Researcher: The target is a head-tail adaptor protein, possibly just one domain of it. What site does the nanobody face?

Modeller: Several strands and neighbouring loops, including the target's C-terminal tail. All structures and binding effects here are calculated, and only experiments could confirm them.

Researcher: The target sequence is MYSPQTFFLQEVKGQKPDGLGGLIDDWGLFKEVSGYIDLVTGTDETTKQNAFVEESTHILIIPEFIEGITDNMRVVDQTNRYYDITYSDNPVGIKHHNEIYLKFEGVLSGEE

The starting nanobody is EVQLVESGGGLVQAGGSLRLSCVASGITVSETSLAWYRQPPGNERDWVATISLIAINYADSVKGRFTVSRDNAKNTLYLQMNSLEPEDTATYYCWDFYNRIWGQGTLVTVSS

In silico complex, binder last:
């Protein structure tokens, strides 16, 4: 029995100093959502048919429809793991849920 | 400017209790998602608990013993720690998912 988990959809709001004389992306909140994350196993009938899906490590299911999710965003979970969005399936004609394919990239240290 | 300040750490015997506080400024605790993490000596920072706008979640190792809560009037996040064990010894940090900042930490030492 699984409860949904909290995820933070983030987008780049601009650039900020990296402390070393350069610039890094300034990630900010787009939306906090409730959803279910699972590993991409390749046993789903459609999972292996798309190059973006083949890059993916996880799928995030958001049971409500959230408009405006783009693959320029990232997902951070409640344990501070972050994921790049490889493919967002957000059909306009079916507004019941979102399916977001993710690639796990690491854990945010918070020191930066 | 956003700032998080932890307090309430100290030395406690196994089986005892402590309540940690995280006082926030520059944000409103009821309008953000916050977490407790801990860093045992010589180890990486581990997730403890998250209180988001939609859910409260705990690491398996602390479920039933730790409770996270907010006091909106004092703009403070609490971590009530009961039935403390020596493995709970760590520096405890609060984290703001929206602004991606850490507090300075408060040390908890649980003696056997």
């Amino acid at each position: 029995m699984y409860s949904p988990q909290t995820f933070f959809l983030q987008e780049v709001k601009g650039q900020k100093p990296d402390g070393l004389g350069g610039l890094i992306d300034d990630w900010g909140l787009f939306k906090e959502v409730s959803g279910y994350i699972d590993l991409v196993t390749g046993t789903d009938e459609t999972t292996k048919q798309n190059a973006f899906v083949e890059e993916s490590t996880h799928i995030l299911i958001i049971p409500e429809f959230i408009e405006g999710i783009t693959d320029n965003m990232r997902v951070v979970d409640q344990t501070n793991r972050y994921y790049d969005i490889t493919y967002s399936d957000n059909p306009v004609g079916i507004k019941h849920h979102n399916e977001i394919y993710l690639k796990f990239e690491g854990v945010l240290s918070g020191e930066e | 400017e956003v700032q998080l300040v932890e307090s309430g750490g100290g030395l406690v015997q196994a089986g005892g209790s402590l309540r940690l506080s995280c006082v926030a400024s520059g944000i409103t605790v009821s309008e953000t998602s916050l977490a407790w993490y801990r860093q045992p000596p010589g180890n990486e920072r581990d997730w403890v608990a998250t209180i988001s706008l939609i859910a409260i979640n705990y690491a398996d190792s602390v479920k039933g013993r730790f409770t996270v809560s907010r006091d909106n009037a004092k703009n403070t996040l609490y971590l009530q720690m009961n039935s403390l064990e020596p493995e709970d010894t760590a520096t405890y940090y609060c984290w703001d998912f929206y602004n991606r900042i850490w507090g300075q930490g408060t040390l908890v030492t649980v003696s056997s």

Numbering is sequential along each chain, with no antibody scheme. What does F97Q/Y98W do in the binder's CDR3?

Modeller: Predicted affinity decreases sharply. Originally both rings lie against target F8, with F97 also touching Q78, and Y98 touching L29 and hydrogen bonding to E32. The candidate has no reliable pose, so its contacts are unknown. Losing one ring and enlarging the other may spoil the fit.

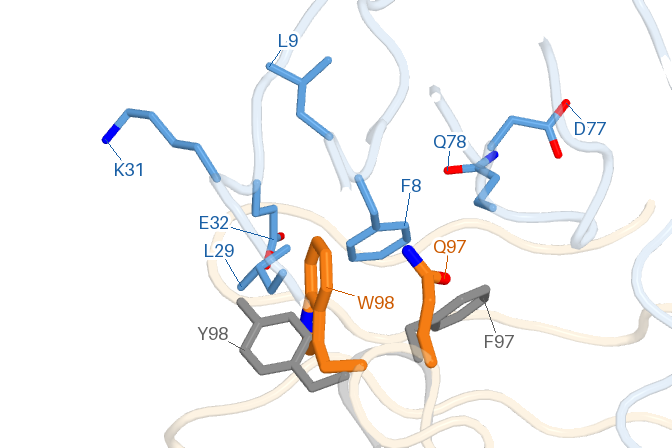
F97Q/Y98W overlaid on the earlier pose near target F8, L29, E32 and Q78, with old side chains gray, new ones orange and target residues blue. Here and below, any dashes link polar atoms that lie close in one sampled model; some don't hold up in repeat predictions, and the text doesn't count them.

Researcher: What about F97Y/R100H, also in CDR3?

Modeller: It is computed to be favorable and becomes the best design so far. Y97 keeps the packing on target F8 and Q78 and adds a hydrogen bond to the Q78 backbone, though binder W47 loses its own. R100 forms a salt bridge with target D26 but sits near positive K16 and R74. H100 instead hydrogen bonds to target Q10, and both it and binder W102 make backbone bonds with E111. Relief of charge repulsion may contribute.

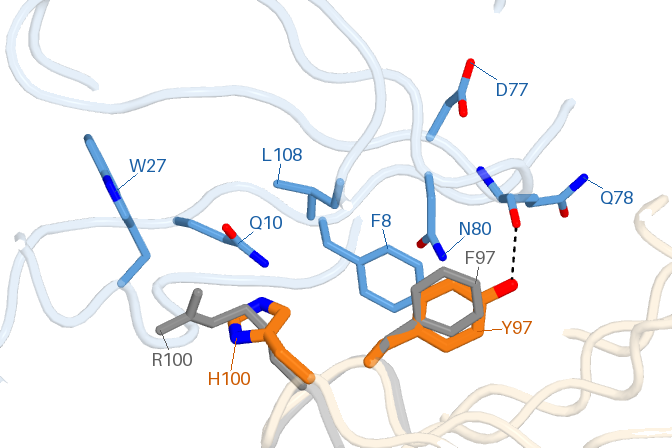
F97Y/R100H among target F8, Q10, W27 and Q78.

Researcher: Building on that, S33L/I101H?

Modeller: The pair is expected to hurt badly, and no dependable pose emerges. Binder S33, in CDR1, touches target F8 and hydrogen bonds to E32, while I101, in CDR3, rests on target E111. Leucine may be too bulky for serine's space.

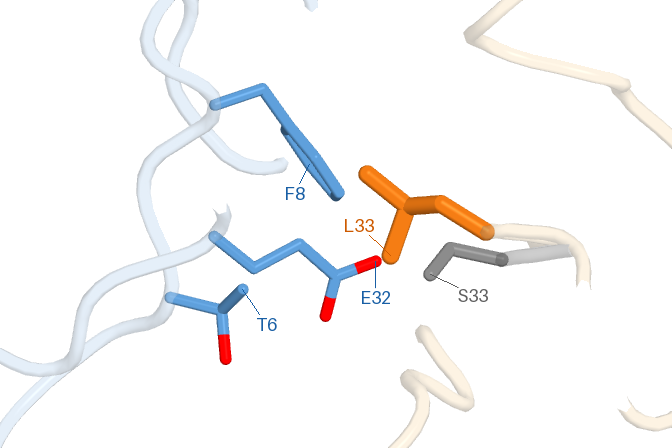
S33L overlaid on the earlier pose beside target T6, F8 and E32.

Researcher: And L53N/H100Y?

Modeller: Predicted affinity increases, making this the best design so far. In CDR2, N53 keeps leucine's packing and backbone bond with target E32, although binder S52 loses its bond to E32. Y100 retains histidine's bonds to target Q10 and E111, and also reaches the W27 backbone and L108. The longer ring plausibly explains the gain, but the substitutions arrive together.

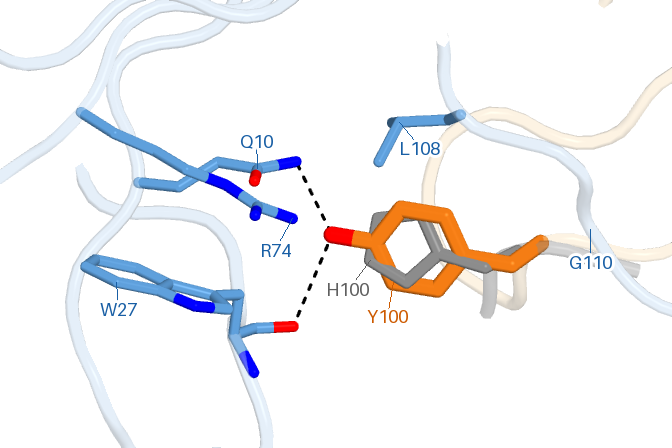
H100Y near target Q10, W27, R74 and L108.

Researcher: How does N57T/Y100E fare?

Modeller: The calculation strongly disfavors it and cannot place the binder with confidence. N57, in CDR2, normally hydrogen bonds to target T6 and Q78, which shorter threonine might not reach. Glutamate could suit the nearby positive charges, but gives up the ring lying on target L108.

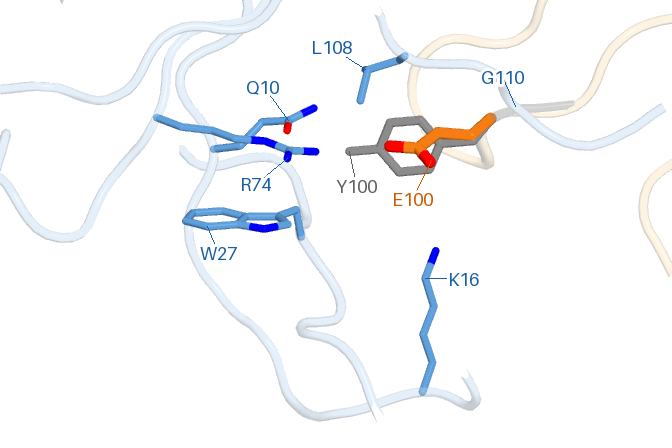
Y100E overlaid on the earlier pose near target Q10, K16, R74 and L108.

Researcher: What happens with S52D/Y98L?

Modeller: It is predicted to bind much worse, with an unresolved pose. Binder S52 only grazes target T6 and E32, and aspartate there might repel E32. Leucine at 98 lacks both the ring that meets target F8 and the hydroxyl that bonds to E32.

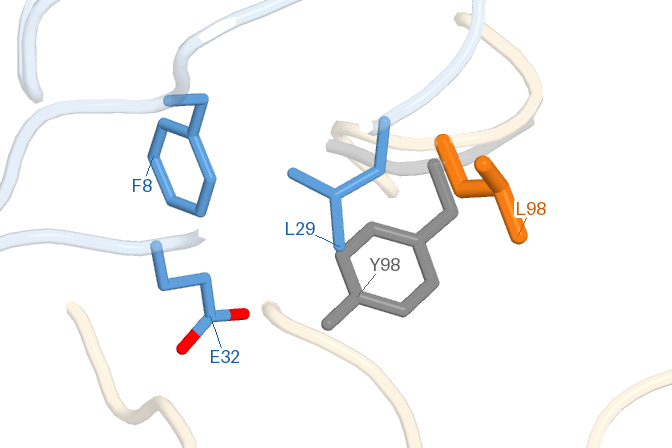
Y98L overlaid on the earlier pose beside target F8, L29 and E32.

Researcher: And Y97D/Y98K?

Modeller: This is computed to be highly unfavorable, and the docking is uncertain. Lysine could in principle pair with target E32, but two charged groups replace the rings covering target F8, which probably suits that hydrophobic surface poorly.

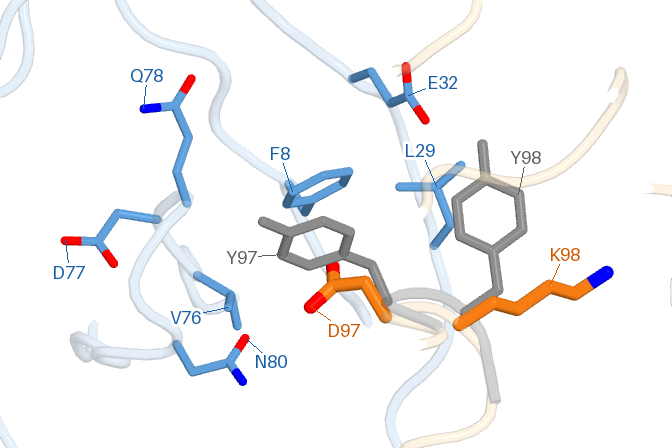
Y97D/Y98K overlaid on the earlier pose around target F8, L29, E32 and Q78.

Researcher: What of I54L/Y100H?

Modeller: Predicted affinity decreases. In CDR2, L54 still touches target E32, V33 and S34 and gains a backbone bond to E32, but leaves T6. H100 keeps the bonds to target Q10 and W27 and leans on W27, losing L108 and the E111 backbone bond. Binder R45 also loses a salt bridge to target E112, so a looser hold on the tail may be the cost.

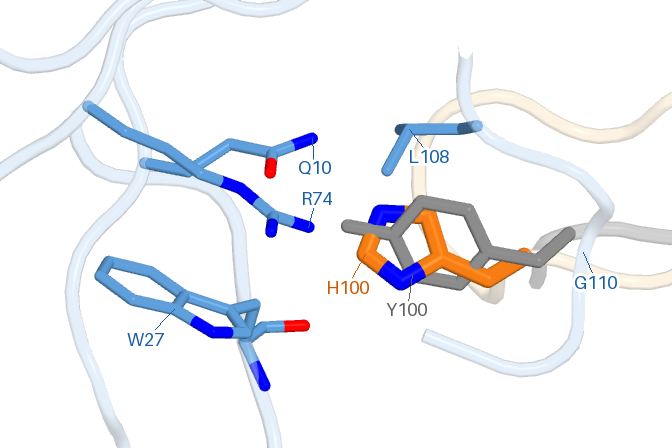
Y100H near target Q10, W27, R74 and L108.

Researcher: How about S33T/Y98F?

Modeller: It is expected to hurt greatly, leaving no trustworthy pose. Binder S33 and Y98 both hydrogen bond to target E32. Phenylalanine cannot do so, and threonine's extra methyl may crowd target F8. Either could be responsible.

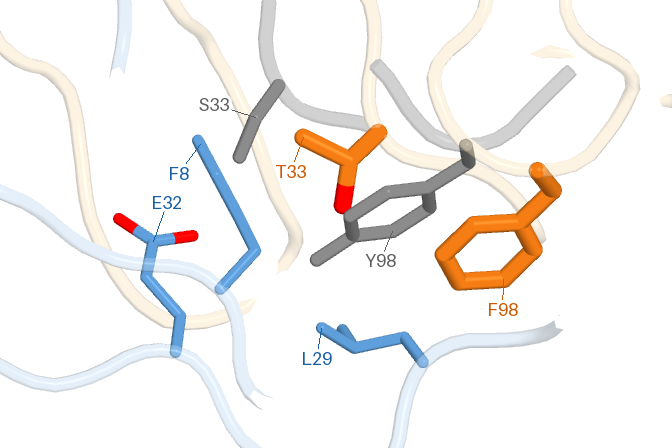
S33T/Y98F beside target F8, L29 and E32.

Researcher: What does T50Q/N57Q do in CDR2?

Modeller: It is predicted to bind far worse. Where T50 just brushes target Q78, Q50 packs against it and bonds to T6. Q57 keeps the T6 bond but trades Q78 for the P4 backbone. Elsewhere, binder Y37 loses target T79, and Y100 loses its bond to W27. The longer side chains may shift the binder, though the contacts hardly explain so large a drop.

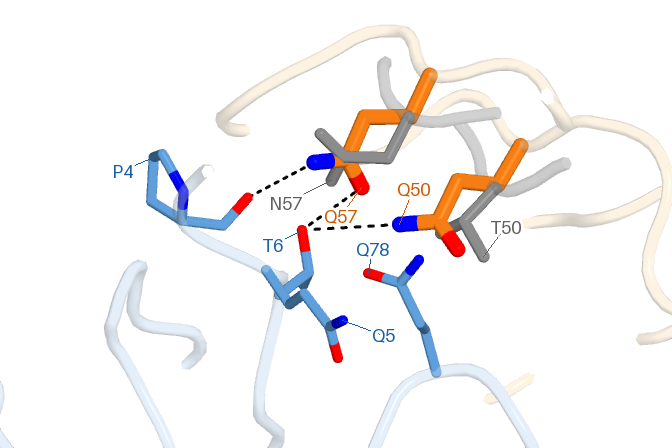
T50Q/N57Q near target P4, Q5, T6 and Q78.

Researcher: And N57Q/W95Q?

Modeller: The calculation disfavors it heavily and finds no convincing pose. W95, in CDR3, hydrogen bonds to target N80 and lies against N80 and G110. Glutamine cannot supply that broad surface, but N57Q appears in the previous candidate too and may share the blame.

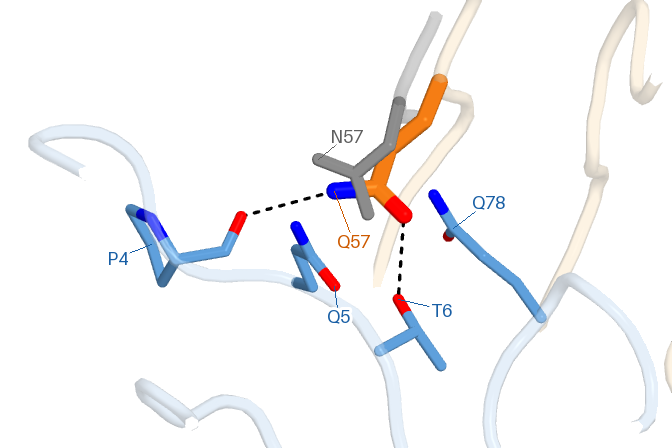
N57Q near target P4, Q5, T6 and Q78.

Researcher: What about S33N/Y100V?

Modeller: Predicted affinity falls steeply, and the pose is unreliable. Asparagine again enlarges binder position 33 beside target F8, while valine is probably too short to reach target L108 and has no polar group for Q10.

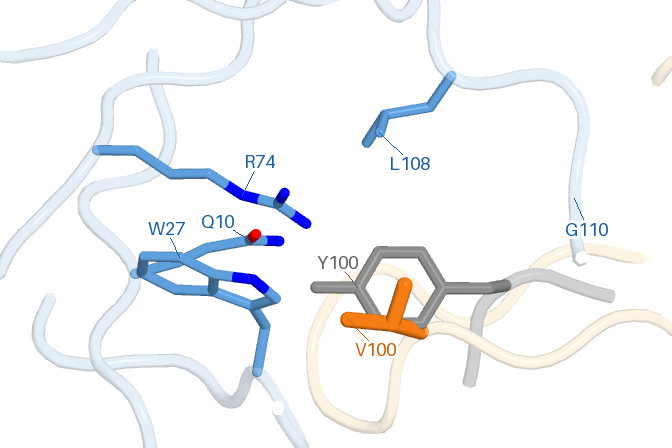
Y100V near target Q10, W27, R74 and L108.

Researcher: And T50Q/I101V?

Modeller: The pair is computed to be unfavorable. Q50 now packs on and bonds to target T6, while the smaller V101 nearly loses touch with target E111. Binder W47 and S52 regain bonds to target Q78 and E32, but binder S33 and N53 lose theirs to E32. The new contacts apparently do not repay the losses.

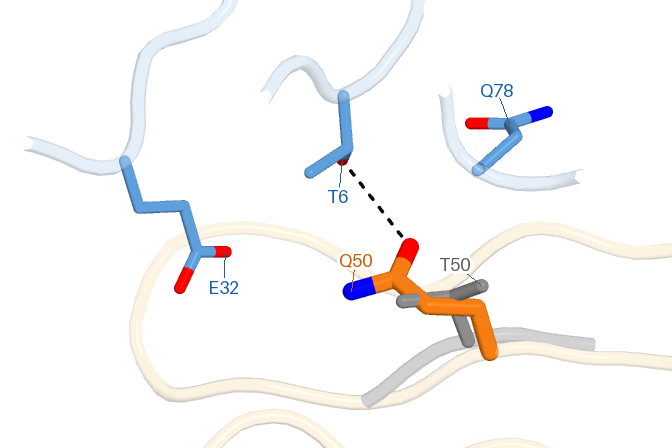
T50Q beside target T6, E32 and Q78.

Researcher: What does Y97F/Y100R give?

Modeller: It is predicted to bind much worse, without a credible pose. It removes the hydroxyl that bonds to the target's Q78 backbone and may restore repulsion from K16 and R74. Yet this is simply the starting design plus L53N, and the start does have a pose, so L53N may be no benefit alone.

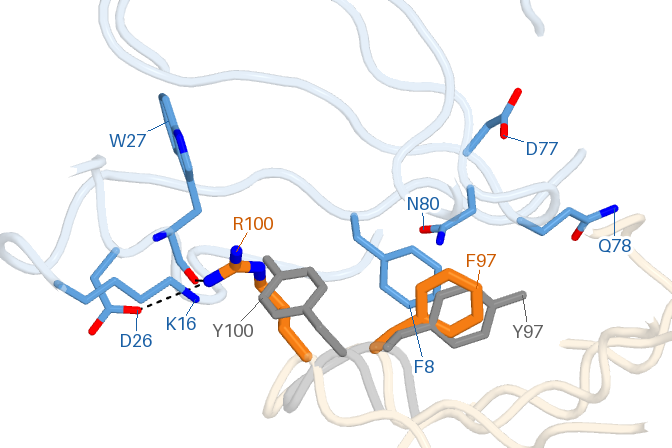
Y97F/Y100R near target F8, K16, D26 and Q78.

Researcher: And Y97V/Y100S?

Modeller: It is expected to hurt severely, and the binder's placement is doubtful. Both side chains shrink, probably giving up packing on target F8 and Q78 at one position and L108 at the other.

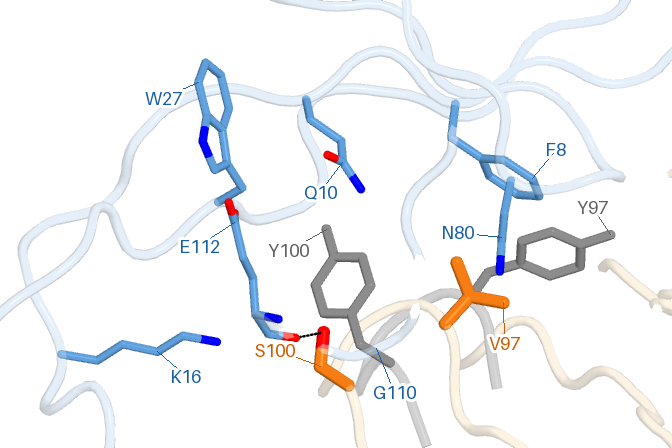
Y97V/Y100S near target F8, Q10, W27 and N80.

Researcher: What about S33A/A55Q?

Modeller: The calculation favors it, and it becomes the best design so far. Binder A33 still touches target F8 but gives up the E32 bond. In CDR2, A55 scarcely reaches target T6, whereas Q55 hydrogen bonds to T6, S34 and the backbones of P4 and Q5. Binder N57 trades its Q78 bond for the P4 backbone, and Y100 loses its W27 bond. Glutamine's network is the likely gain, though neither substitution appears alone.

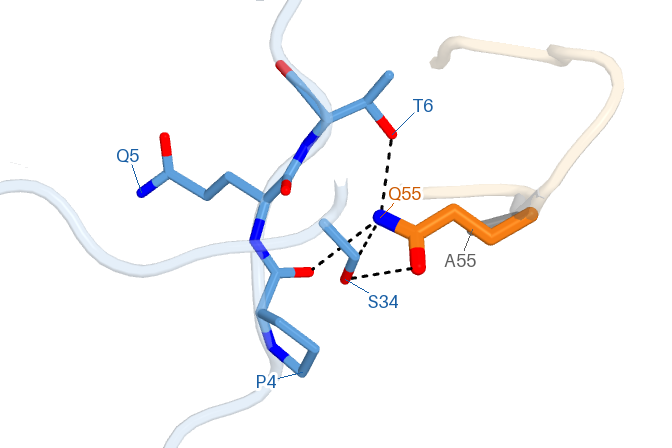
A55Q among target P4, Q5, T6 and S34.

Researcher: Which design is best overall?

Modeller: That one, carrying S33A/L53N/A55Q/F97Y/R100Y relative to the start. It is predicted to bind far better than the starting nanobody, with a confidently modelled interface.

Its sequence is EVQLVESGGGLVQAGGSLRLSCVASGITVSETALAWYRQPPGNERDWVATISNIQINYADSVKGRFTVSRDNAKNTLYLQMNSLEPEDTATYYCWDYYNYIWGQGTLVTVSS

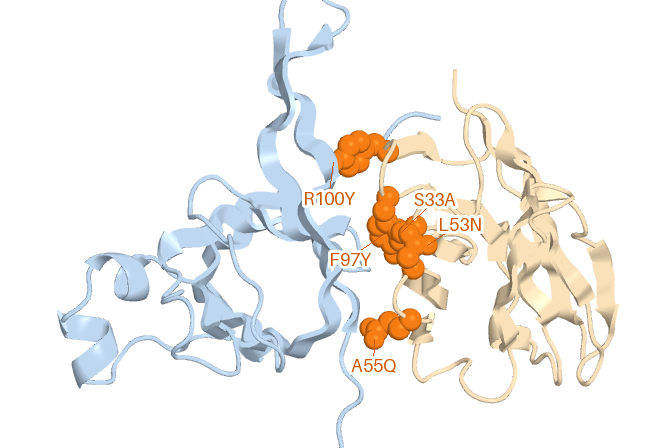
The final complex, with the target pale blue, the binder pale orange and side chains that differ from the start as orange spheres.

Researcher: What does this target want from a binder?

Modeller: The predictions favor tyrosines at binder 97 and 98, covering target F8 and bonding to Q78 and E32, and another at 100, spanning target Q10, R74 and L108. Binder 33 seems to need a small side chain, alanine or serine. In CDR2, the favored design has I54 against target E32, V33 and S34, with the amides of Q55 and N57 bonding around target P4 to T6. Binder Y37, W47 and W95 hold target Q78 to N80, while R45, I101 and W102 hold the tail.

The predictions argue against losing the CDR3 rings, placing charges at binder 97, 98 or 100, enlarging 33, or using glutamine at 50 or 57. Since every candidate changes two residues, these preferences remain inferences.